# Fitting a minibinder to TusB

The surface that this minibinder covered on TusB, a protein from Gammaproteobacteria, combined a largely hydrophobic helical face with an adjoining strand near the C-terminus. The helix offered side chains to pack against, and the strand offered backbone groups for hydrogen bonding.

Target sequence: MLFTVSHSPYHCDLSALLRLVTSEDAILFLQDGVMAVLKNSESLNLLLNNQASLFVLEDDVIARGLCGQISDSAMLIGYTHFVDLTLKHQQQLAW

Starting binder, 92 residues: GRYTYLFEIPPFPDEPGPQFVPVLVDEPPPRARFDVTVPSRRPGRPPATLTVEVDFSEPPRRPGDRERLTYTVRDRATGRVYTARGILLRRN

All structures and binding changes described here were computed predictions, not measurements.

At the start, binder residues Thr4, Leu6, Pro22, Arg66, Ile87 and Leu89 lay against the target helix between Tyr79 and Leu87, where binder Arg91 formed a salt bridge. Binder Phe20 and Arg41 reached the neighbouring strand. Each design was compared with the best so far, called the incumbent, and all mutations were in the binder.

## 1. Gln19Leu + Phe20Ile

Given Gln19Leu + Phe20Ile, the binder was predicted to bind far worse. In its second strand, Gln19 had only grazed target Gln92, whereas Phe20 had packed against target Thr4 and Phe82 and made a backbone hydrogen bond to Gln92. The variant had no reliable placement on TusB. Isoleucine may have been a poor substitute for the broad aromatic ring, although the two mutations were not separated.

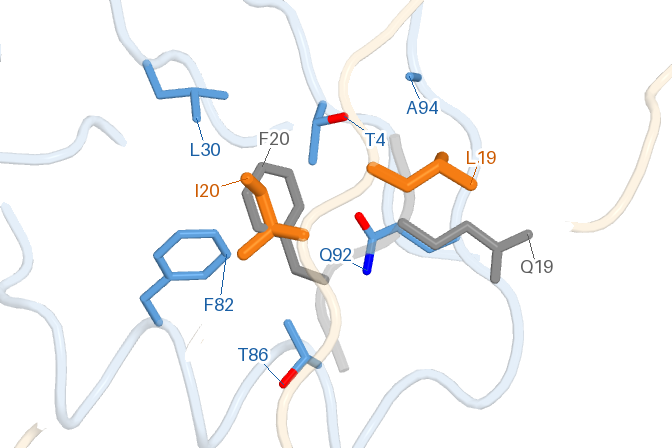
Phe20Ile and Gln19Leu near target Thr4, Phe82 and Gln92, with old side chains gray, new ones orange and target residues blue. Dashes in these pictures mark polar contacts in a single prediction; the text counts only contacts that most of the models share.

## 2. Arg41Ser

The predicted affinity of the Arg41Ser variant came out about even with the incumbent's. From a binder loop, arginine had rested on target Leu93 and hydrogen-bonded to the backbone of target Gln92. Serine scarcely reached Leu93, but binder Gln19 gained a bond to the Gln92 backbone, perhaps compensating. The mutation was not kept.

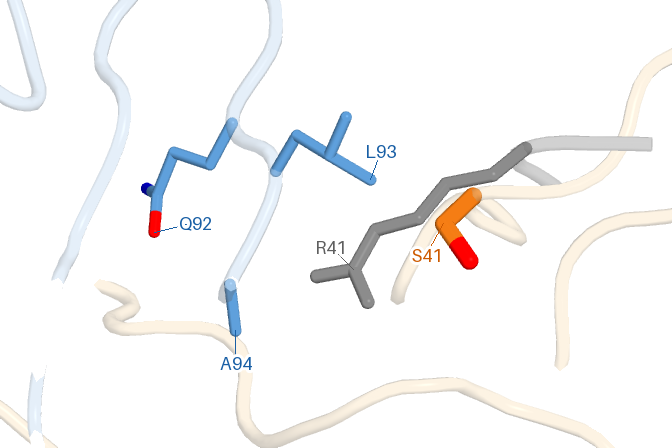
Arg41Ser beside target Gln92, Leu93 and Ala94.

## 3. Pro16Gly + Phe20Gly

Swapping in Pro16Gly + Phe20Gly produced a far weaker predicted binder. Loop residue Pro16 had merely brushed target Ala94, while Phe20 had sat against target Thr4 and Phe82. No dependable complex emerged. Glycine removes side-chain packing and loosens the backbone, and either effect could have contributed.

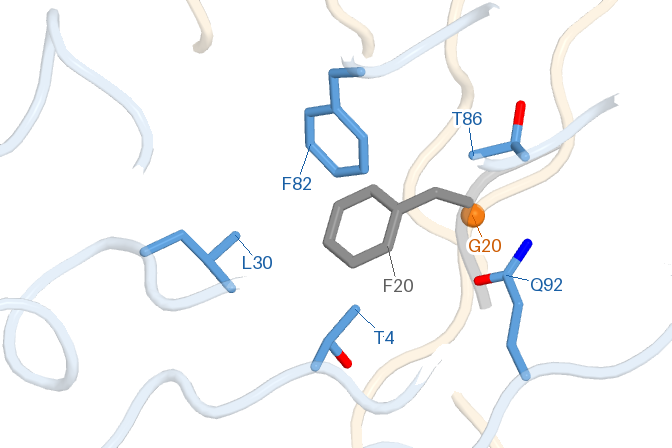
Phe20Gly overlaid on the incumbent's pose, near target Thr4, Leu30 and Phe82.

## 4. Pro22Tyr + Arg91Phe

The computed effect of Pro22Tyr + Arg91Phe on binding was strongly negative. Pro22, in the second strand, had fitted against target Thr86 and Leu87, and loop residue Arg91 had paired with target Asp84. Tyrosine may have crowded a site suited to compact proline, and phenylalanine could not form the salt bridge, but the variant's pose was too uncertain to assign blame.

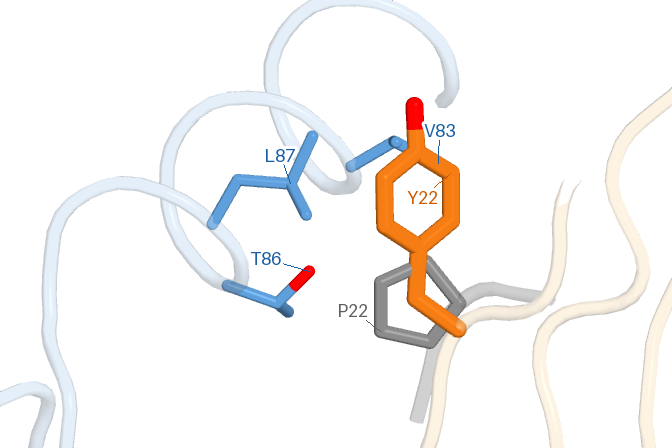
Pro22Tyr overlaid on the incumbent's pose, near target Val83, Thr86 and Leu87.

## 5. Thr4Val + Phe20Ser

After Thr4Val + Phe20Ser, the binder was expected to bind far more loosely. Its first-strand Thr4 had touched target Val83, and valine is similar in shape. Serine was the more drastic change, leaving a small polar group where a ring had met target Phe82. That plausibly explained why no convincing binding mode was found.

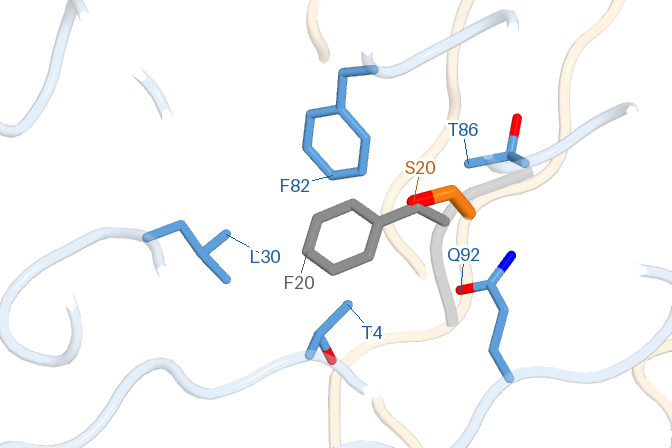
Phe20Ser overlaid on the incumbent's pose, near target Thr4, Phe82 and Gln92.

## 6. Leu6Ile + Glu8Ala + Arg91Glu

With Leu6Ile + Glu8Ala + Arg91Glu, the modelled binder held TusB far less avidly. In the first strand, Leu6 had packed against target Phe82 and Val83, while Glu8 had lacked a steady partner. The variant could not be placed reliably. Isoleucine's different branching might have spoiled the fit, or Glu91 might have repelled target Asp84.

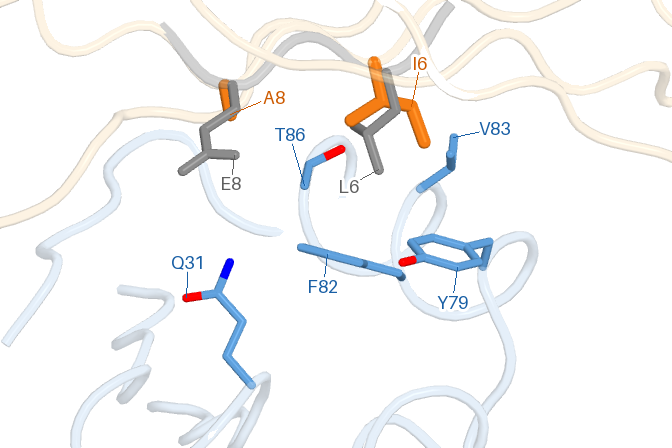
Leu6Ile and Glu8Ala overlaid on the incumbent's pose, near target Gln31, Phe82 and Val83.

## 7. Phe20Ala + Pro22Ser

Given Phe20Ala + Pro22Ser, the binder was predicted to bind far worse. Both mutations stripped nonpolar surface from the second strand, where it had covered target Phe82, Thr86 and Leu87, and no trustworthy pose remained. Every design replacing Phe20 had fared badly, which implicated its ring, although it was never mutated alone.

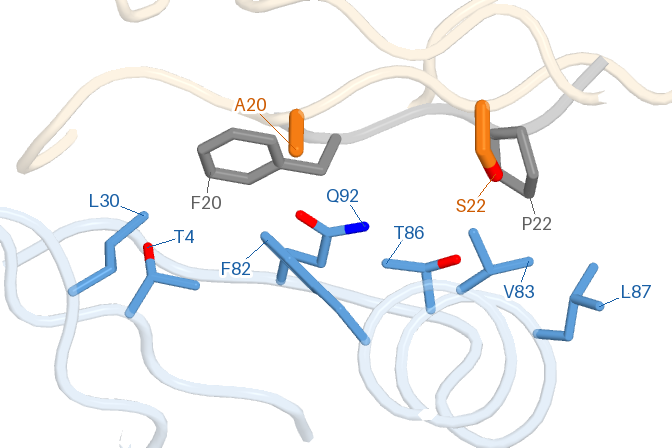
Phe20Ala and Pro22Ser overlaid on the incumbent's pose, near target Phe82, Thr86 and Leu87.

## 8. Pro29Ala

The predicted affinity of the Pro29Ala variant came out far ahead, and it replaced the starting design as incumbent. Neither residue at this loop position touched TusB steadily. Elsewhere, binder Leu6 gained packing against target Tyr79, and binder Leu89 against target Thr80. Releasing proline's backbone constraint may have let the strands settle onto the helix.

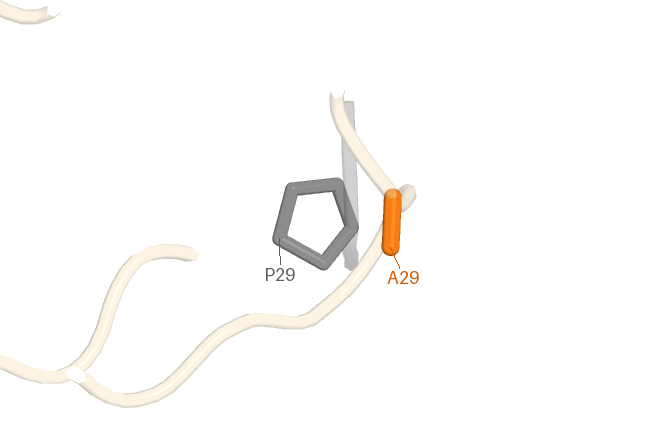
Pro29Ala, with no target residue close enough to be drawn.

## 9. Pro10Glu + Arg66Tyr

Swapping in Pro10Glu + Arg66Tyr gave a stronger predicted binder, and both mutations were carried forward. In the incumbent's fifth strand, Arg66 had formed a salt bridge with target Asp59 and leaned on target Tyr79. Tyrosine hydrogen-bonded to Asp59 and packed against both, its hydroxyl and ring apparently suiting this mixed polar and aromatic patch. Loop position 10 had no lasting contact before or after, but could have acted indirectly.

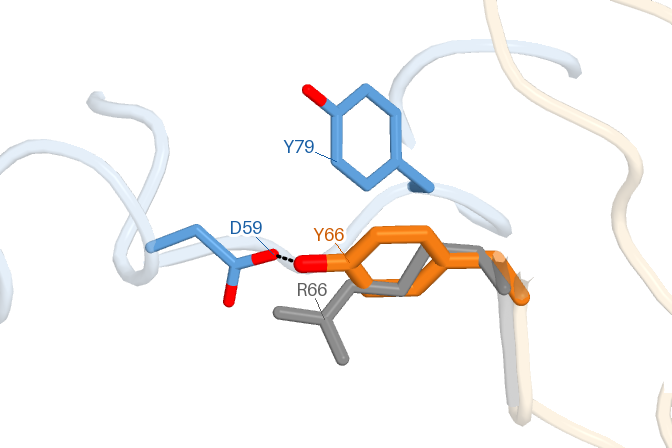
Arg66Tyr beside target Asp59 and Tyr79.

## 10. Ala48Val

The computed effect of Ala48Val on binding was roughly neutral. Neither side chain at this fourth-strand position engaged TusB consistently, so the added bulk presumably had no target surface to bury. Alanine stayed.

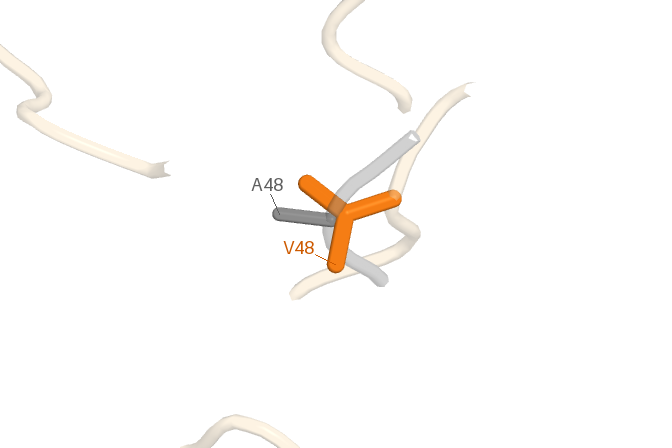
Ala48Val, with no target residue near enough to show.

## 11. Ile9Leu + Arg41Gln + Pro47Asp

After Ile9Leu + Arg41Gln + Pro47Asp, the binder was expected to bind tighter and became the incumbent. Arg41 had by then only packed against target Leu93. Glutamine packed against both Leu93 and Ala94 and hydrogen-bonded to the Ala94 backbone, suggesting that its shorter amide side chain matched this strand.

Binder Glu8 also gained a hydrogen bond to target Gln31, while binder Pro16 gained a backbone hydrogen bond to target His7 and packing against Ala94. Binder positions 9 and 47 made no steady contacts, but the credit could not be divided among the three mutations.

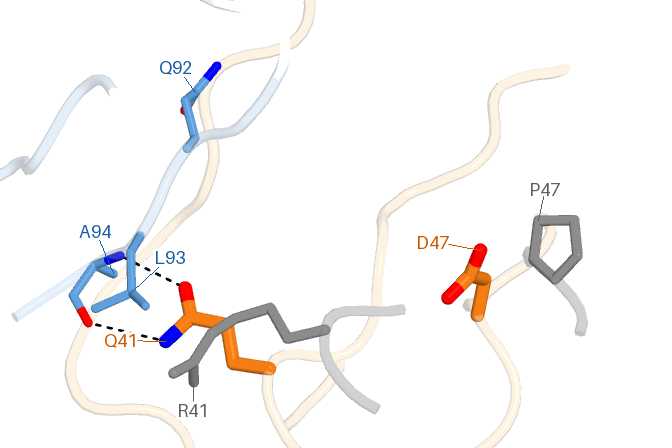
Arg41Gln and Pro47Asp, shown with target Gln92, Leu93 and Ala94.

## 12. Gln41Met + Arg68Trp + Leu89Phe

With Gln41Met + Arg68Trp + Leu89Phe, the modelled binder held TusB far less avidly. Methionine, lacking an amide, kept contact with target Leu93 but lost Ala94. In the fifth strand, tryptophan lay against target Tyr79, which Arg68 had only skimmed, while sixth-strand Phe89 retained target Thr80 and Val83 but lost Tyr79. The bulky rings may have competed for space. Binder Glu8 and Pro16 also lost their hydrogen bonds, and Pro16 its packing against target Trp95, suggesting a wider shift.

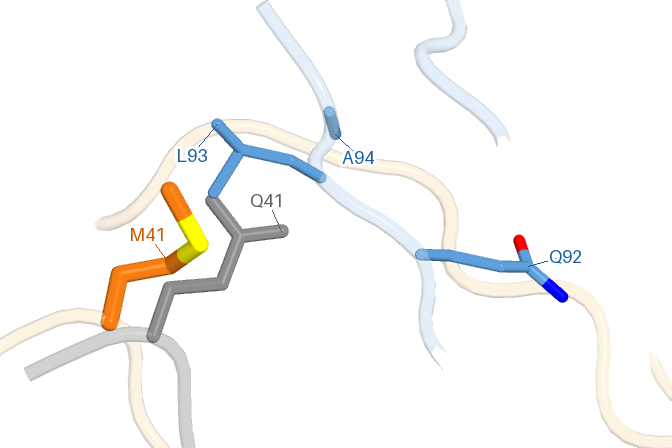
Gln41Met beside target Gln92, Leu93 and Ala94.

## 13. Thr4Val

Given Thr4Val alone, the binder was predicted to bind much as before, so threonine stayed. Valine preserved the contact with target Val83, although the salt bridge from binder Arg91 to target Asp84 disappeared. This tolerance pointed to Phe20Ser as the likelier problem in design 5, albeit in a different background.

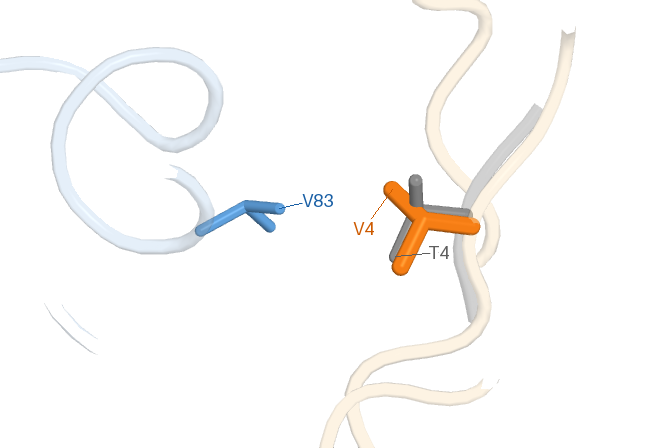
Binder mutation Thr4Val beside target Val83.

## 14. Glu8Gln + Val25Ala + Ala32Pro

The predicted affinity of the Glu8Gln + Val25Ala + Ala32Pro variant came out about even, and the incumbent stood. Glutamine kept the hydrogen bond to target Gln31, suggesting that this contact needed no charge. Binder strand positions 25 and 32 had no regular target partners, and binder Leu24 lost its packing against target Leu87 without evident net cost.

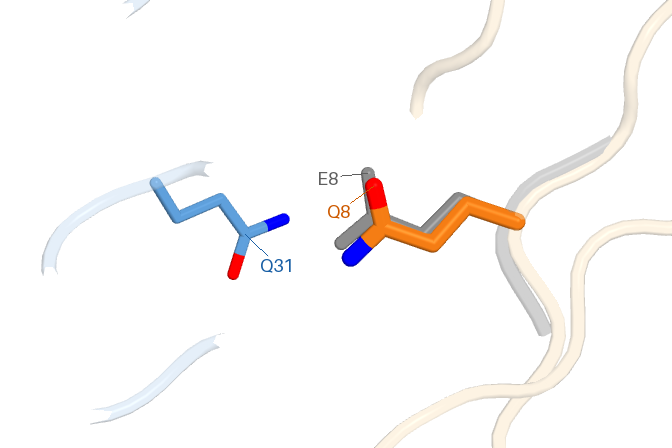
Glu8Gln beside target Gln31.

## 15. Arg91Phe

The computed effect of Arg91Phe on binding was about neutral, and it was not adopted. The salt bridge to target Asp84 gave way to packing against Thr80, Val83 and Asp84, apparently a fair exchange. This cast suspicion on Pro22Tyr in design 4, though the incumbent had since changed.

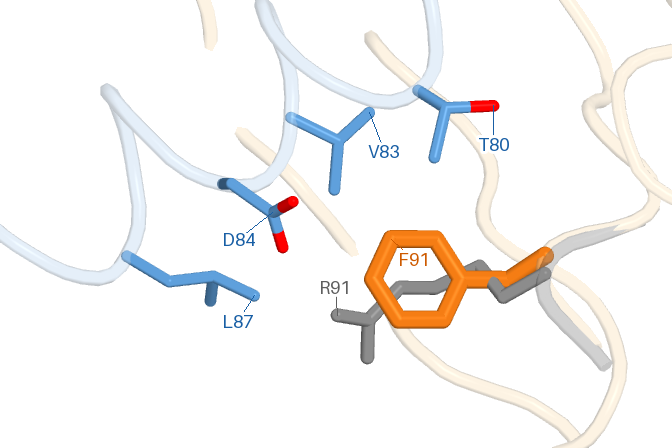
Arg91Phe near target Thr80, Val83, Asp84 and Leu87.

## 16. Pro16Ile + Leu89Ser

Swapping in Pro16Ile + Leu89Ser left a weaker predicted binder. Isoleucine lost proline's contacts with target His7, Ala94 and Trp95, and small, polar serine hardly reached the helix where leucine had covered target Tyr79, Thr80 and Val83. Binder Leu6 also parted from Tyr79, and binder Glu8 and Gln41 lost their hydrogen bonds. A new salt bridge from binder Arg68 to target Asp59 was apparently insufficient compensation.

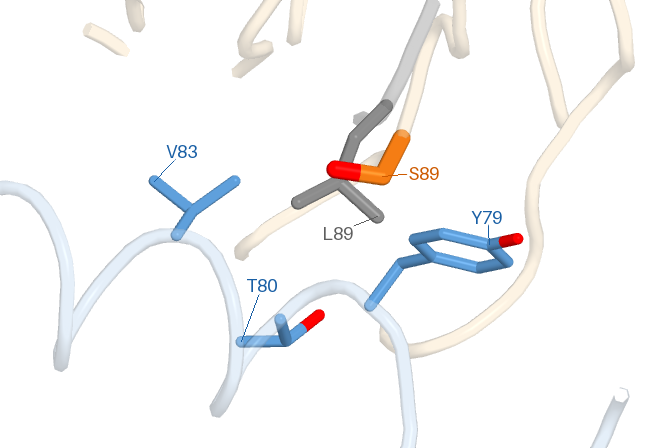
Leu89Ser near target Tyr79, Thr80 and Val83.

## 17. Tyr66Lys

After Tyr66Lys, the binder was expected to bind about as before, and tyrosine was retained. Lysine formed a salt bridge with target Asp59 and lay against target Tyr79, while binder Arg68 also paired with Asp59. A ring therefore seemed dispensable here, a caution against attributing the gain in design 9 to aromatic packing.

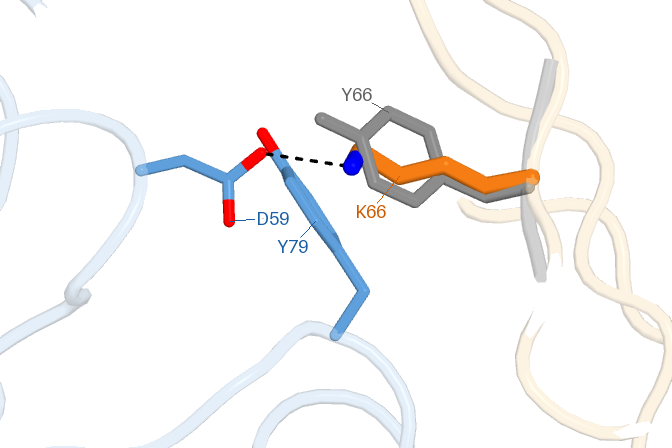
Tyr66Lys beside target Asp59 and Tyr79.

## What TusB asked of a binder

Design 11 was the best overall, with far better predicted binding than the start and a confidently modelled interface. It carried Ile9Leu + Pro10Glu + Pro29Ala + Arg41Gln + Pro47Asp + Arg66Tyr.

Final sequence: GRYTYLFELEPFPDEPGPQFVPVLVDEPAPRARFDVTVPSQRPGRPDATLTVEVDFSEPPRRPGDYERLTYTVRDRATGRVYTARGILLRRN

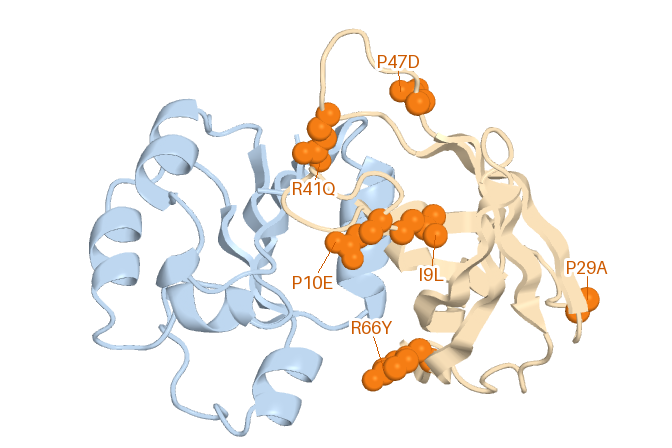
The final complex, with the target pale blue, the binder pale orange and side chains that differ from the start as orange spheres.

The predictions favored a hydrophobic centre: binder Phe20 against target Thr4, Leu30 and Phe82, with binder Leu6, Ile87, Leu89 and compact Pro22 along the helix. Around it, they favored designs with Gln41 and Pro16 against the target's C-terminal residues, a hydrogen-bonding side chain at binder position 8 for target Gln31, and one at position 66 able both to bond to target Asp59 and to pack against Tyr79. Away from the interface, alanine was strongly preferred to proline at binder position 29.

Binder positions 4 and 91 tolerated valine and phenylalanine, respectively. The changes to avoid, all inferred from combined mutations, were replacing Phe20, Pro22 or Pro16, making Leu89 polar or aromatic, putting methionine at position 41, and combining Leu6Ile with Glu8Ala and an acidic residue facing target Asp84.